Mutations in a nanobody designed against a bacterial STAS domain-containing protein

Target, a STAS domain-containing protein from Bacteria: MQIVKIKQDMDAAAMASMKSEFEVLAASPKGIRLDLEKVEFIDSSGVGGIVFLFKRLRERSLDLSLINVDGQPLRLMQELRLGFLIKDIGGDLA

Starting nanobody, numbered sequentially along the chain: EVQLLESGGGLVQPGGSLRLSCAASGRTSSIRDLAWFRQAPGKERELVSEIYRSGRTNYADSVKGRFTISRDNSKNTLYLQMNSLKPEDTAVYYCNAISIEGGDIVQYWGQGTLVTVSS

Backbone model:
């Protein structure tokens, strides 16, 4: 499992700047866990990047999970029914 | 499930202060985020402030420097200290909780408490 901290909001400009990084992560030999502690905003471009990474890792039988998802990103994940990607560290919550 | 009960609303003059409280009960250990929203008559509900499990906070630009969100974990109570109140702050204020339950994200809402800022 490789933990990757996203250091900026996940809008169109940010996702464009992180495109090559996400392509490298999609080729990872390990499952990926994104730490969204610093992410206060995510739009459709950001969700698209997360879904892209999820699908590419799943094709290789690897998992994507998210941690420290709060605020607007959490509300958007609820609306899009993406709560299954969220994993609480250190708790016994599902 | 989580139940939320707001209190502390009322009538106050411009420049005055109020403190809102939201008592949480039920499965409060599953709560991840707590927030205050408000809705003025004829307007859409808007986020006022939120506090995360980590203790980090966020504020709408219109209330920064005037409002302070806090929580008391021993009492399972969320607070909103509202200072320098303006007529534009008049609204019904709602307590909101988000929990993660079995891979689902669940929101809970209180019934609201009315704040009126008028001379």
């Amino acid at each position: 499992m490789q933990i990757v901290k996203i250091k900026q909001d996940m809008d169109a400009a940010a996702m464009a700047s992180m495109k090559s990084e996400f392509e490298v992560l999609a080729a990872s030999p390990k499952g990926i866990r994104l730490d969204l502690e610093k992410v206060e905003f995510i739009d459709s471009s950001g969700v698209g990047g997360i879904v892209f990474l999820f699908k590419r890792l799943r094709e290789r039988s690897l998992d994507l999970s998210l941690i420290n998802v709060d605020g607007q990103p959490l509300r958007l994940m609820q609306e899009l029914r993406l709560g299954f990607l969220i994993k609480d560290i250190g708790g016994d919550l599902a | 499930e989580v139940q939320l009960l707001e209190s502390g609303g009322g009538l106050v003059q411009p420049g005055g202060s109020l403190r809102l409280s939201c008592a949480a009960s039920g499965r409060t250990s599953s709560i991840r985020d707590l927030a205050w929203f408000r809705q003025a008559p004829g307007k859409e509900r808007e986020l006022v402030s939120e506090i995360y499990r980590s203790g980090r906070t966020n504020y709408a630009d219109s209330v920064k420097g005037r409002f302070t969100i806090s929580r008391d974990n021993s009492k399972n109570t969320l607070y909103l200290q509202m200072n320098s109140l303006k007529p534009e702050d008049t609204a019904v204020y709602y307590c909101n909780a988000i929990s993660i339950e079995g891979g689902d994200i669940v929101q809970y809402w209180g019934q609201g408490t009315l704040v009126t800022v008028s001379s």

All structures here are models, and every effect on binding is a computed estimate that has not been tested by experiment.

1. With the starting nanobody as the parent, what does p.Arg53Ser in CDR2 do? The mutation is disfavored by the calculation. In the parent, Arg53 forms a salt bridge with Asp88 in a target loop. Serine is short and uncharged, so it cannot replace that pairing, which probably accounts for the result. The mutant has no reliably predicted binding position, so its own contacts cannot be read.

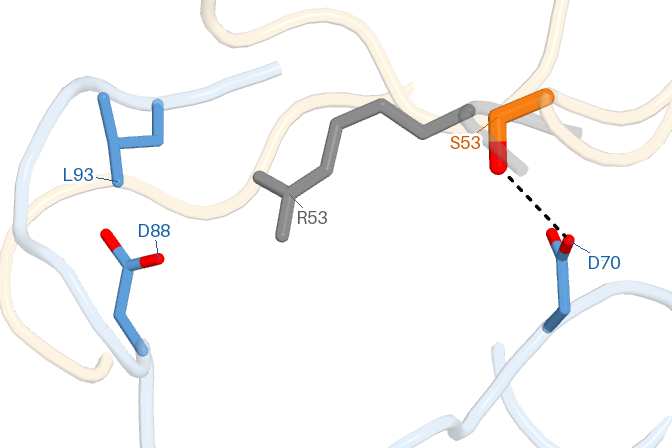
Close-up of p.Arg53Ser with target Asp70 and Asp88; in the close-ups the old side chain is gray, the new one orange and the target's residues blue. Here and below, any dashes link polar atoms that lie close in one sampled model; the text goes by what most predictions agree on, which may be fewer bonds.

2. How does p.Arg32Val in CDR1 compare with the same parent? It is expected to reduce affinity. The nanobody's Arg32 forms salt bridges with target Asp70 and Asp88, hydrogen-bonds to the backbone of Val69 and lies against Leu74. A valine side chain could offer nonpolar contact, but neither charge nor a hydrogen bond. The model cannot place this mutant with confidence, plausibly because those polar links are missing.

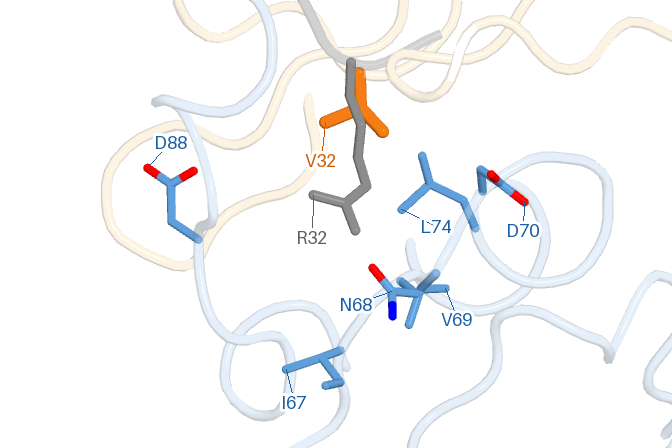
The p.Arg32Val site with target Val69, Asp70, Leu74 and Asp88.

3. What happens with p.Arg32His at that position? The modelled interaction gets weaker, and again no dependable complex emerges. Histidine can donate a hydrogen bond, but it is shorter than arginine and mostly uncharged at neutral pH. Polarity alone therefore seems insufficient for the target's acidic surface around Asp70 and Asp88. Arg32 stays.

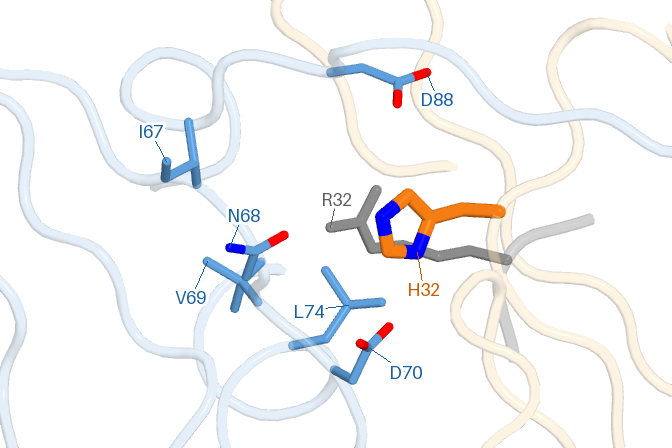
The p.Arg32His mutation beside target Val69, Asp70, Leu74 and Asp88.

4. What is the effect of p.Ile105Leu in CDR3? Predicted binding is essentially unchanged, and the parent is retained. Either isomer rests on the same largely nonpolar target patch, made of Leu74, Met77, Gln78, Gly83 and Ile86. Elsewhere, the nanobody's Asp33 gains a salt bridge with target Arg75 and is no longer close to the like-charged Asp70, while its Arg32 loses the bridge to Asp70 and the contact with Leu74. These gains and losses may roughly cancel.

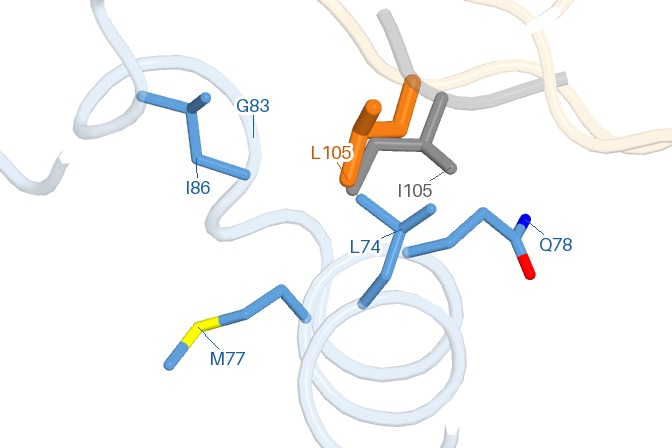
Close-up of p.Ile105Leu with target Leu74, Met77, Gln78, Gly83 and Ile86.

5. How does the CDR1 mutant p.Arg32Met fare? It is computed to be unfavorable, and its placement on the target is uncertain. Methionine resembles the long, flexible stem of arginine and might still reach target Leu74. It lacks the guanidinium tip that engages Val69, Asp70 and Asp88, which suggests that length does not make up for charge and hydrogen bonding.

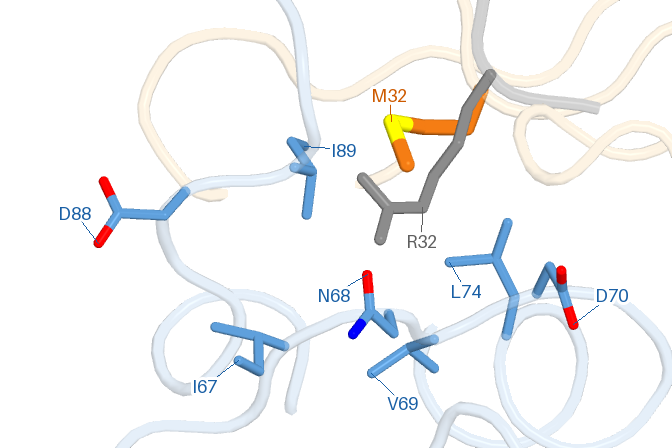
Position 32 in p.Arg32Met, with target Val69, Asp70, Leu74 and Asp88.

6. What follows from p.Ile98Leu in CDR3? The calculation favors this mutant, and it becomes the parent. Like the isoleucine before it, Leu98 lies against Leu74 and Arg75 on a target helix. Moving the branch one carbon away from the backbone may improve the fit, although the unchanged partners do not show this directly. The nanobody's Arg56 gains contact with target Glu40 and a salt bridge with Asp70, while Arg32 gives up its own bridge to Asp70. The hydrogen bond from the nanobody's Gln107 to target Gln78 is also lost.

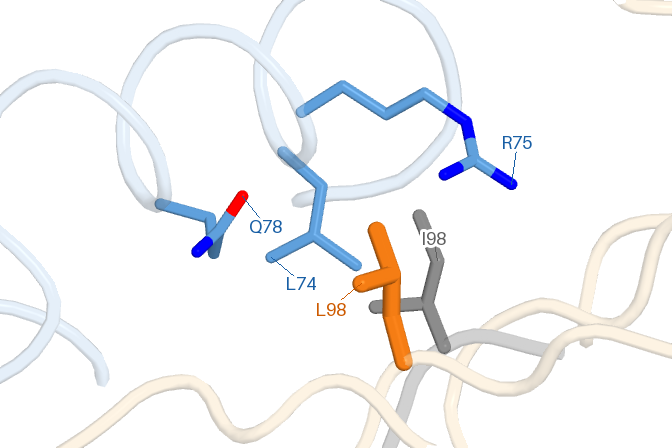
The p.Ile98Leu mutation with target Leu74, Arg75 and Gln78.

7. What does p.Ile105Leu do in the parent that carries Leu98? This time the calculation strongly disfavors it. The parent's Ile105 still covers target Leu74, Met77, Gln78, Gly83 and Ile86, but the mutant yields no trustworthy binding arrangement. Nanobody residues 98 and 105 both touch target Leu74, so the shape of one may limit what fits at the other, though the contacts cannot confirm it. A swap that is neutral in one parent need not be neutral in the next.

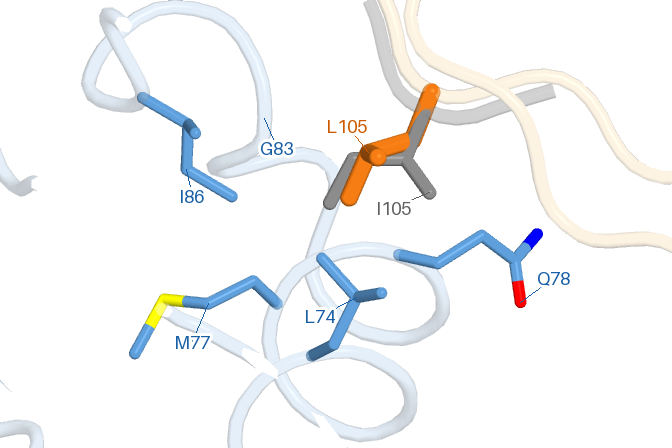
Position 105 in p.Ile105Leu, with target Leu74, Met77, Gln78, Gly83 and Ile86.

8. And how does p.Arg32Met behave in the Leu98 parent? Affinity is again expected to fall. Here the mutant's contacts can be read: Met32 keeps the contact with target Leu74, but loses the hydrogen bond to the Val69 backbone and the salt bridge with Asp88. This supports the inference that arginine's charged tip supplies something that nonpolar contact alone does not.

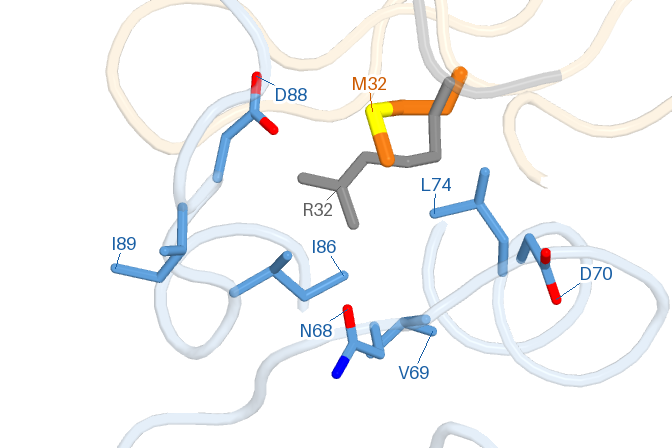
Close-up of p.Arg32Met with target Val69, Leu74 and Asp88.

9. What comes of combining p.Ser29Ala in CDR1 with p.Leu98Gly in CDR3? The modelled interaction gets much weaker, and the model settles on no convincing complex. The parent's Ser29 has no consistent contact with the target, whereas its Leu98 rests on target Leu74 and Arg75. Glycine removes that side chain and makes the backbone more flexible. It is the likelier cause, but the pair does not isolate either mutation.

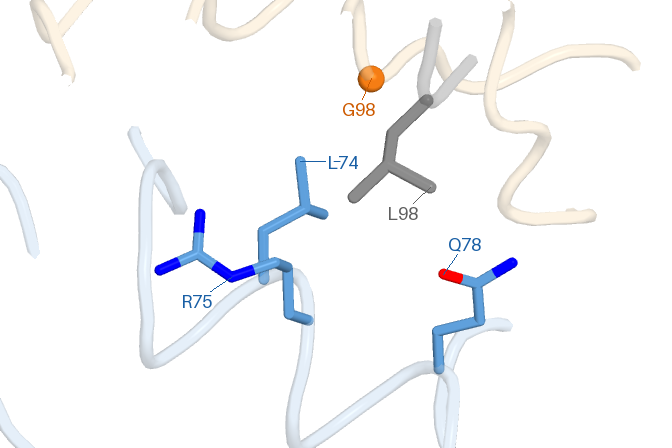
The p.Leu98Gly mutation with target Leu74, Arg75 and Gln78.

10. How does a mutant with p.Arg56Asp in CDR2 and p.Ile105Asn in CDR3 compare? It is computed to be highly unfavorable, with no reliable placement. The parent's Arg56 forms salt bridges with target Glu40 and Asp70, so aspartate would turn attraction into repulsion. Asn105 would put a polar amide on the patch around target Leu74, Met77 and Ile86, where it could be poorly compensated for leaving water. Either change could be responsible, or both.

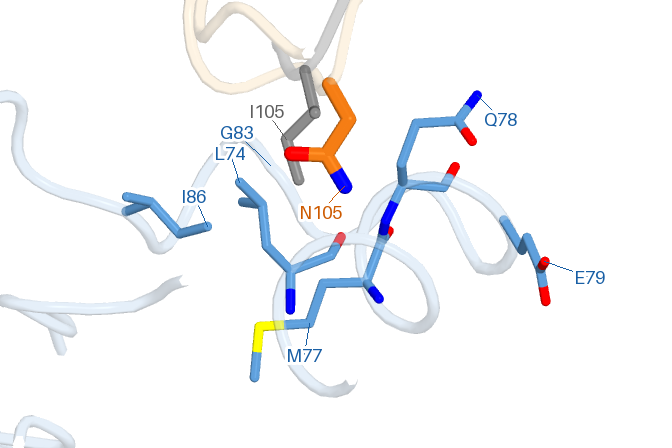
The p.Ile105Asn mutation, laid onto the parent's pose, with target Leu74, Met77, Gln78, Gly83 and Ile86.

11. What does p.Tyr52Thr in CDR2 do? It is expected to enhance affinity and is carried forward, so the parent now has Thr52 and Leu98. Tyr52 lies against Asp70 and Gly71 in a target loop. The smaller threonine keeps the Asp70 contact, and the nanobody's Glu50 now touches Gly71. Removing the bulky ring may let this loop sit more comfortably against the nanobody.

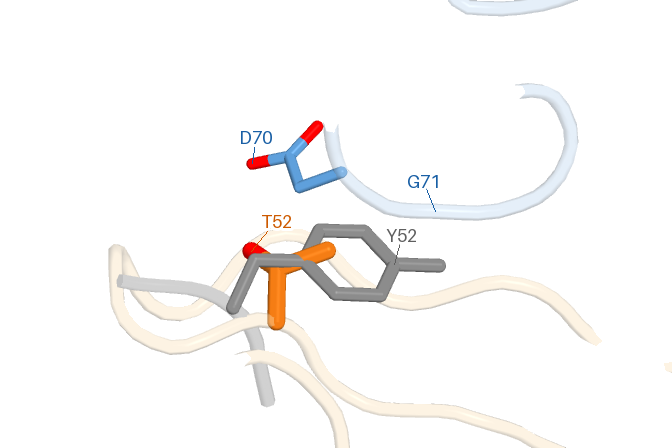
Close-up of p.Tyr52Thr with target Asp70 and Gly71.

12. What is the result of p.Leu98Trp in this parent? The calculation disfavors it by a wide margin. Trp98 keeps target Leu74 and Arg75 and reaches Gln78. The nanobody also gains a Ser54 hydrogen bond to target Asp70, an Ile100 contact with Leu74 and a backbone hydrogen bond between Ile105 and target Gln78. However, its framework Phe37 and CDR3 Asn96 lose their contact and hydrogen bond, respectively, with target Arg75, and Glu50 leaves Gly71. The large indole appears to disturb the fit around Arg75, at a cost the new contacts do not repay.

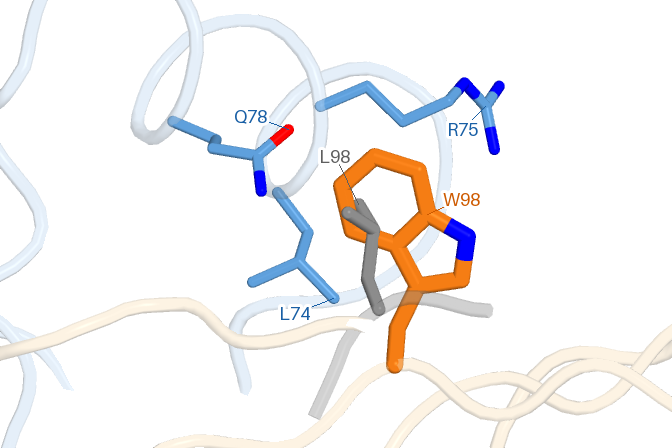
The p.Leu98Trp mutation beside target Leu74, Arg75 and Gln78.

13. How does p.Gln107Thr in CDR3 fare? The modelled interaction weakens. In the parent, Gln107 lies alongside Gln78 of the target helix, whereas Thr107 only grazes it. Threonine is shorter and branches close to the backbone, so it probably lacks the reach to maintain this contact.

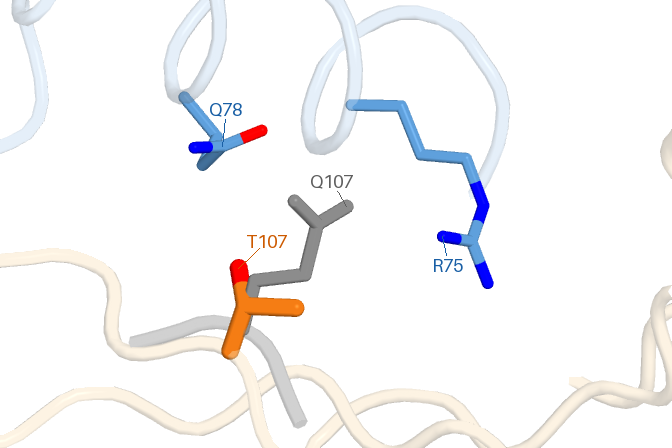
Close-up of p.Gln107Thr with target Arg75 and Gln78.

14. What about p.Gln107His at the same position? A large drop in affinity is predicted, and the mutant cannot be positioned with any certainty. A rigid imidazole ring may fit beside target Gln78 less readily than the flexible glutamine. The parent's modest contact here does not explain so large an effect.

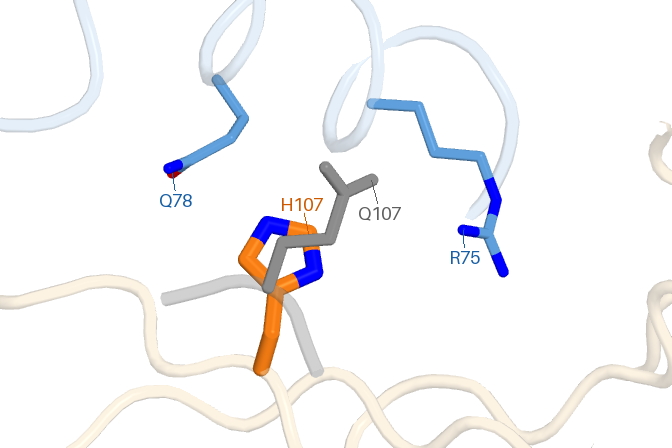
The p.Gln107His mutation with target Arg75 and Gln78.

15. What does p.Gly102Phe in CDR3 change? The calculation finds no appreciable difference, and Gly102 is kept. Neither glycine nor phenylalanine makes a lasting contact with the target from this position. A large hydrophobic side chain presumably offers little when it has no surface to bury itself against.

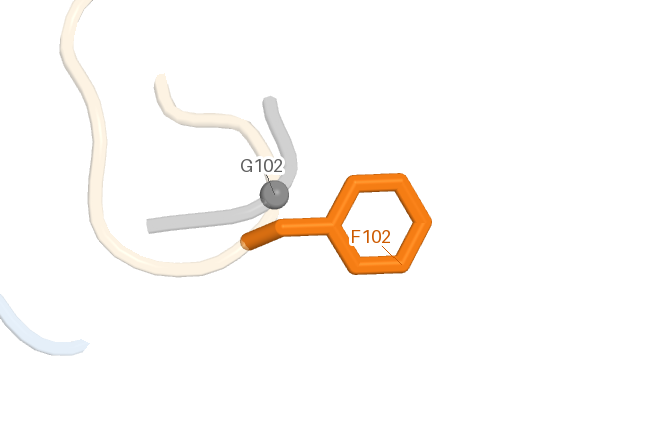
Close-up of p.Gly102Phe, with no target residue near enough to be drawn.

16. How do p.Arg32Thr and p.Asp33Asn act together in CDR1? The pair is computed to be unfavorable. Thr32 still touches target Leu74, but loses the links to Val69 and Asp88. Asn33 removes the like-charge pairing with target Asp70 and keeps the hydrogen bond to the Gly71 backbone, now resting on Gly71 instead of Asp70 and Leu74. The nanobody's Glu50 loses its Gly71 contact. The outcome agrees with the other replacements of Arg32, but leaves the separate effect of Asn33 unknown.

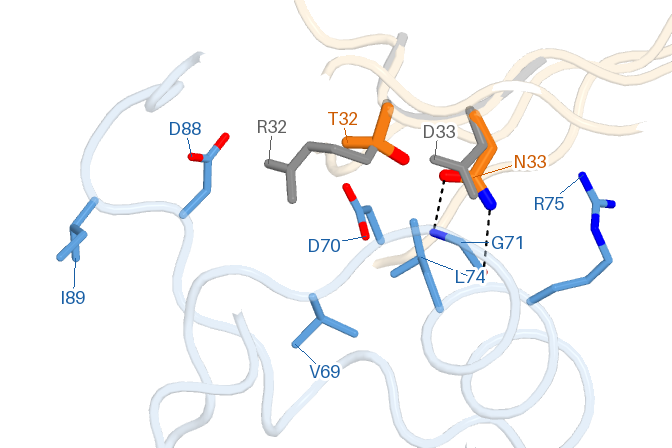
The p.Arg32Thr and p.Asp33Asn mutations with target Val69, Asp70, Gly71, Leu74 and Asp88.

17. What is the effect of p.Leu98Val in CDR3? The modelled interaction becomes far weaker, and no credible bound arrangement is found. Valine is hydrophobic but has one carbon fewer than leucine, and may fall short of target Leu74 and Arg75. Taken with the isoleucine and tryptophan results, this suggests a narrow size range at position 98, with leucine the best fit among those tried.

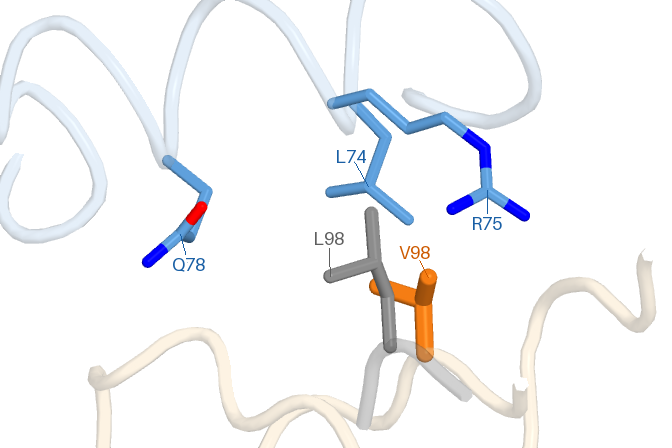
Close-up of p.Leu98Val with target Leu74, Arg75 and Gln78.

18. What happens when p.Asp33Leu in CDR1 is paired with p.Gly103Asp in CDR3? The mutant is strongly favored by the calculation, and both mutations are kept. Leu33 lies against target Gly71, giving up the hydrogen bond to its backbone and the contacts with Asp70 and Leu74, but also removing a negative charge near Asp70. The parent's Gly103 only brushes target Gly83 and Phe84, whereas Asp103 rests on Phe84 and restores a backbone-to-backbone hydrogen bond with it that the starting design had. The nanobody's Arg53 gains a backbone hydrogen bond with target Asp70 and its Leu98 reaches Gln78, while its Arg56 loses the Asp70 salt bridge. Less repulsion and a better seated CDR3 could both contribute, and neither mutation can be credited alone.

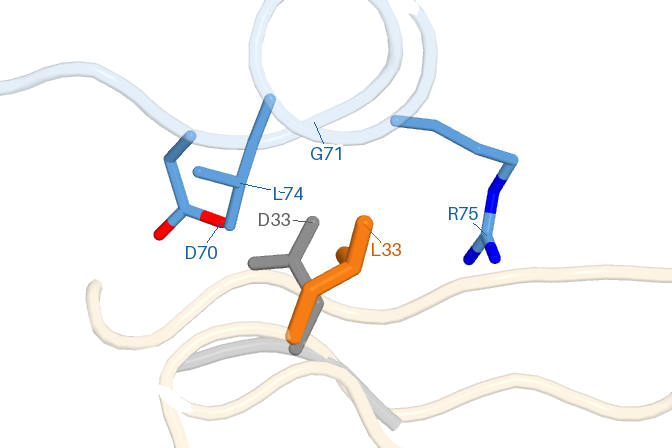
The p.Asp33Leu mutation with target Asp70, Gly71, Leu74 and Arg75.

The best design overall carries p.Asp33Leu, p.Tyr52Thr, p.Ile98Leu and p.Gly103Asp. It is expected to bind much more strongly than the starting nanobody, and its interface is modelled with confidence.

Final nanobody: EVQLLESGGGLVQPGGSLRLSCAASGRTSSIRLLAWFRQAPGKERELVSEITRSGRTNYADSVKGRFTISRDNSKNTLYLQMNSLKPEDTAVYYCNALSIEGDDIVQYWGQGTLVTVSS

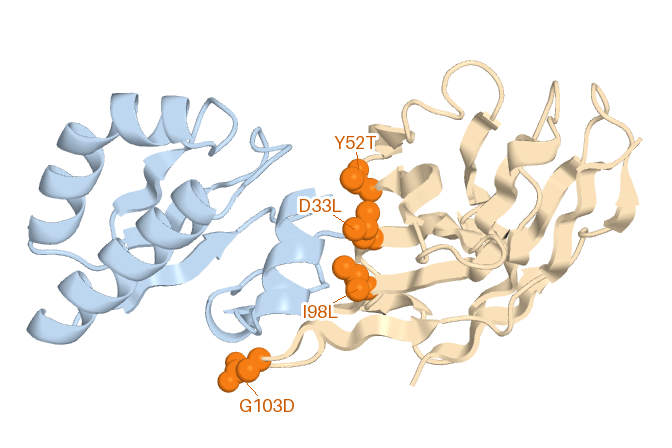
The whole final complex, with the target pale blue, the nanobody pale orange and the side chains that differ from the start shown as orange spheres.

What does this target want from a binder? On its acidic loops, the predictions favor arginines. The nanobody's Arg32 pairs with target Asp88 and hydrogen-bonds to the Val69 backbone, and every replacement tried is disfavored. Its Arg53 also pairs with Asp88, and its Arg56 with Glu40, although Arg56 was never changed alone. Beside target Asp70 and Gly71, the predictions favor a compact threonine over tyrosine at nanobody position 52. They also favor leucine at 33 together with aspartate at 103, whose backbone bonds to target Phe84.

On the target's helical surface, the predictions favor aliphatic side chains of closely matched shape: Leu98 against Leu74, Arg75 and Gln78, and Ile105 across Leu74, Met77, Gln78, Gly83 and Ile86. Target Arg75 is held by the nanobody's Phe37, Glu50 and Asn96, an arrangement that seems worth preserving though none of them was mutated. Glutamine is preferred to threonine or histidine at nanobody position 107, even though it is not among the final modelled contacts.

The calculations argue against removing the charge at nanobody positions 32 and 53, shrinking or enlarging Leu98, and putting leucine at 105 once Leu98 is present. More tentatively, since the evidence comes from paired mutations, they argue against acidic side chains facing target Glu40 or Asp70 and a polar residue at nanobody position 105.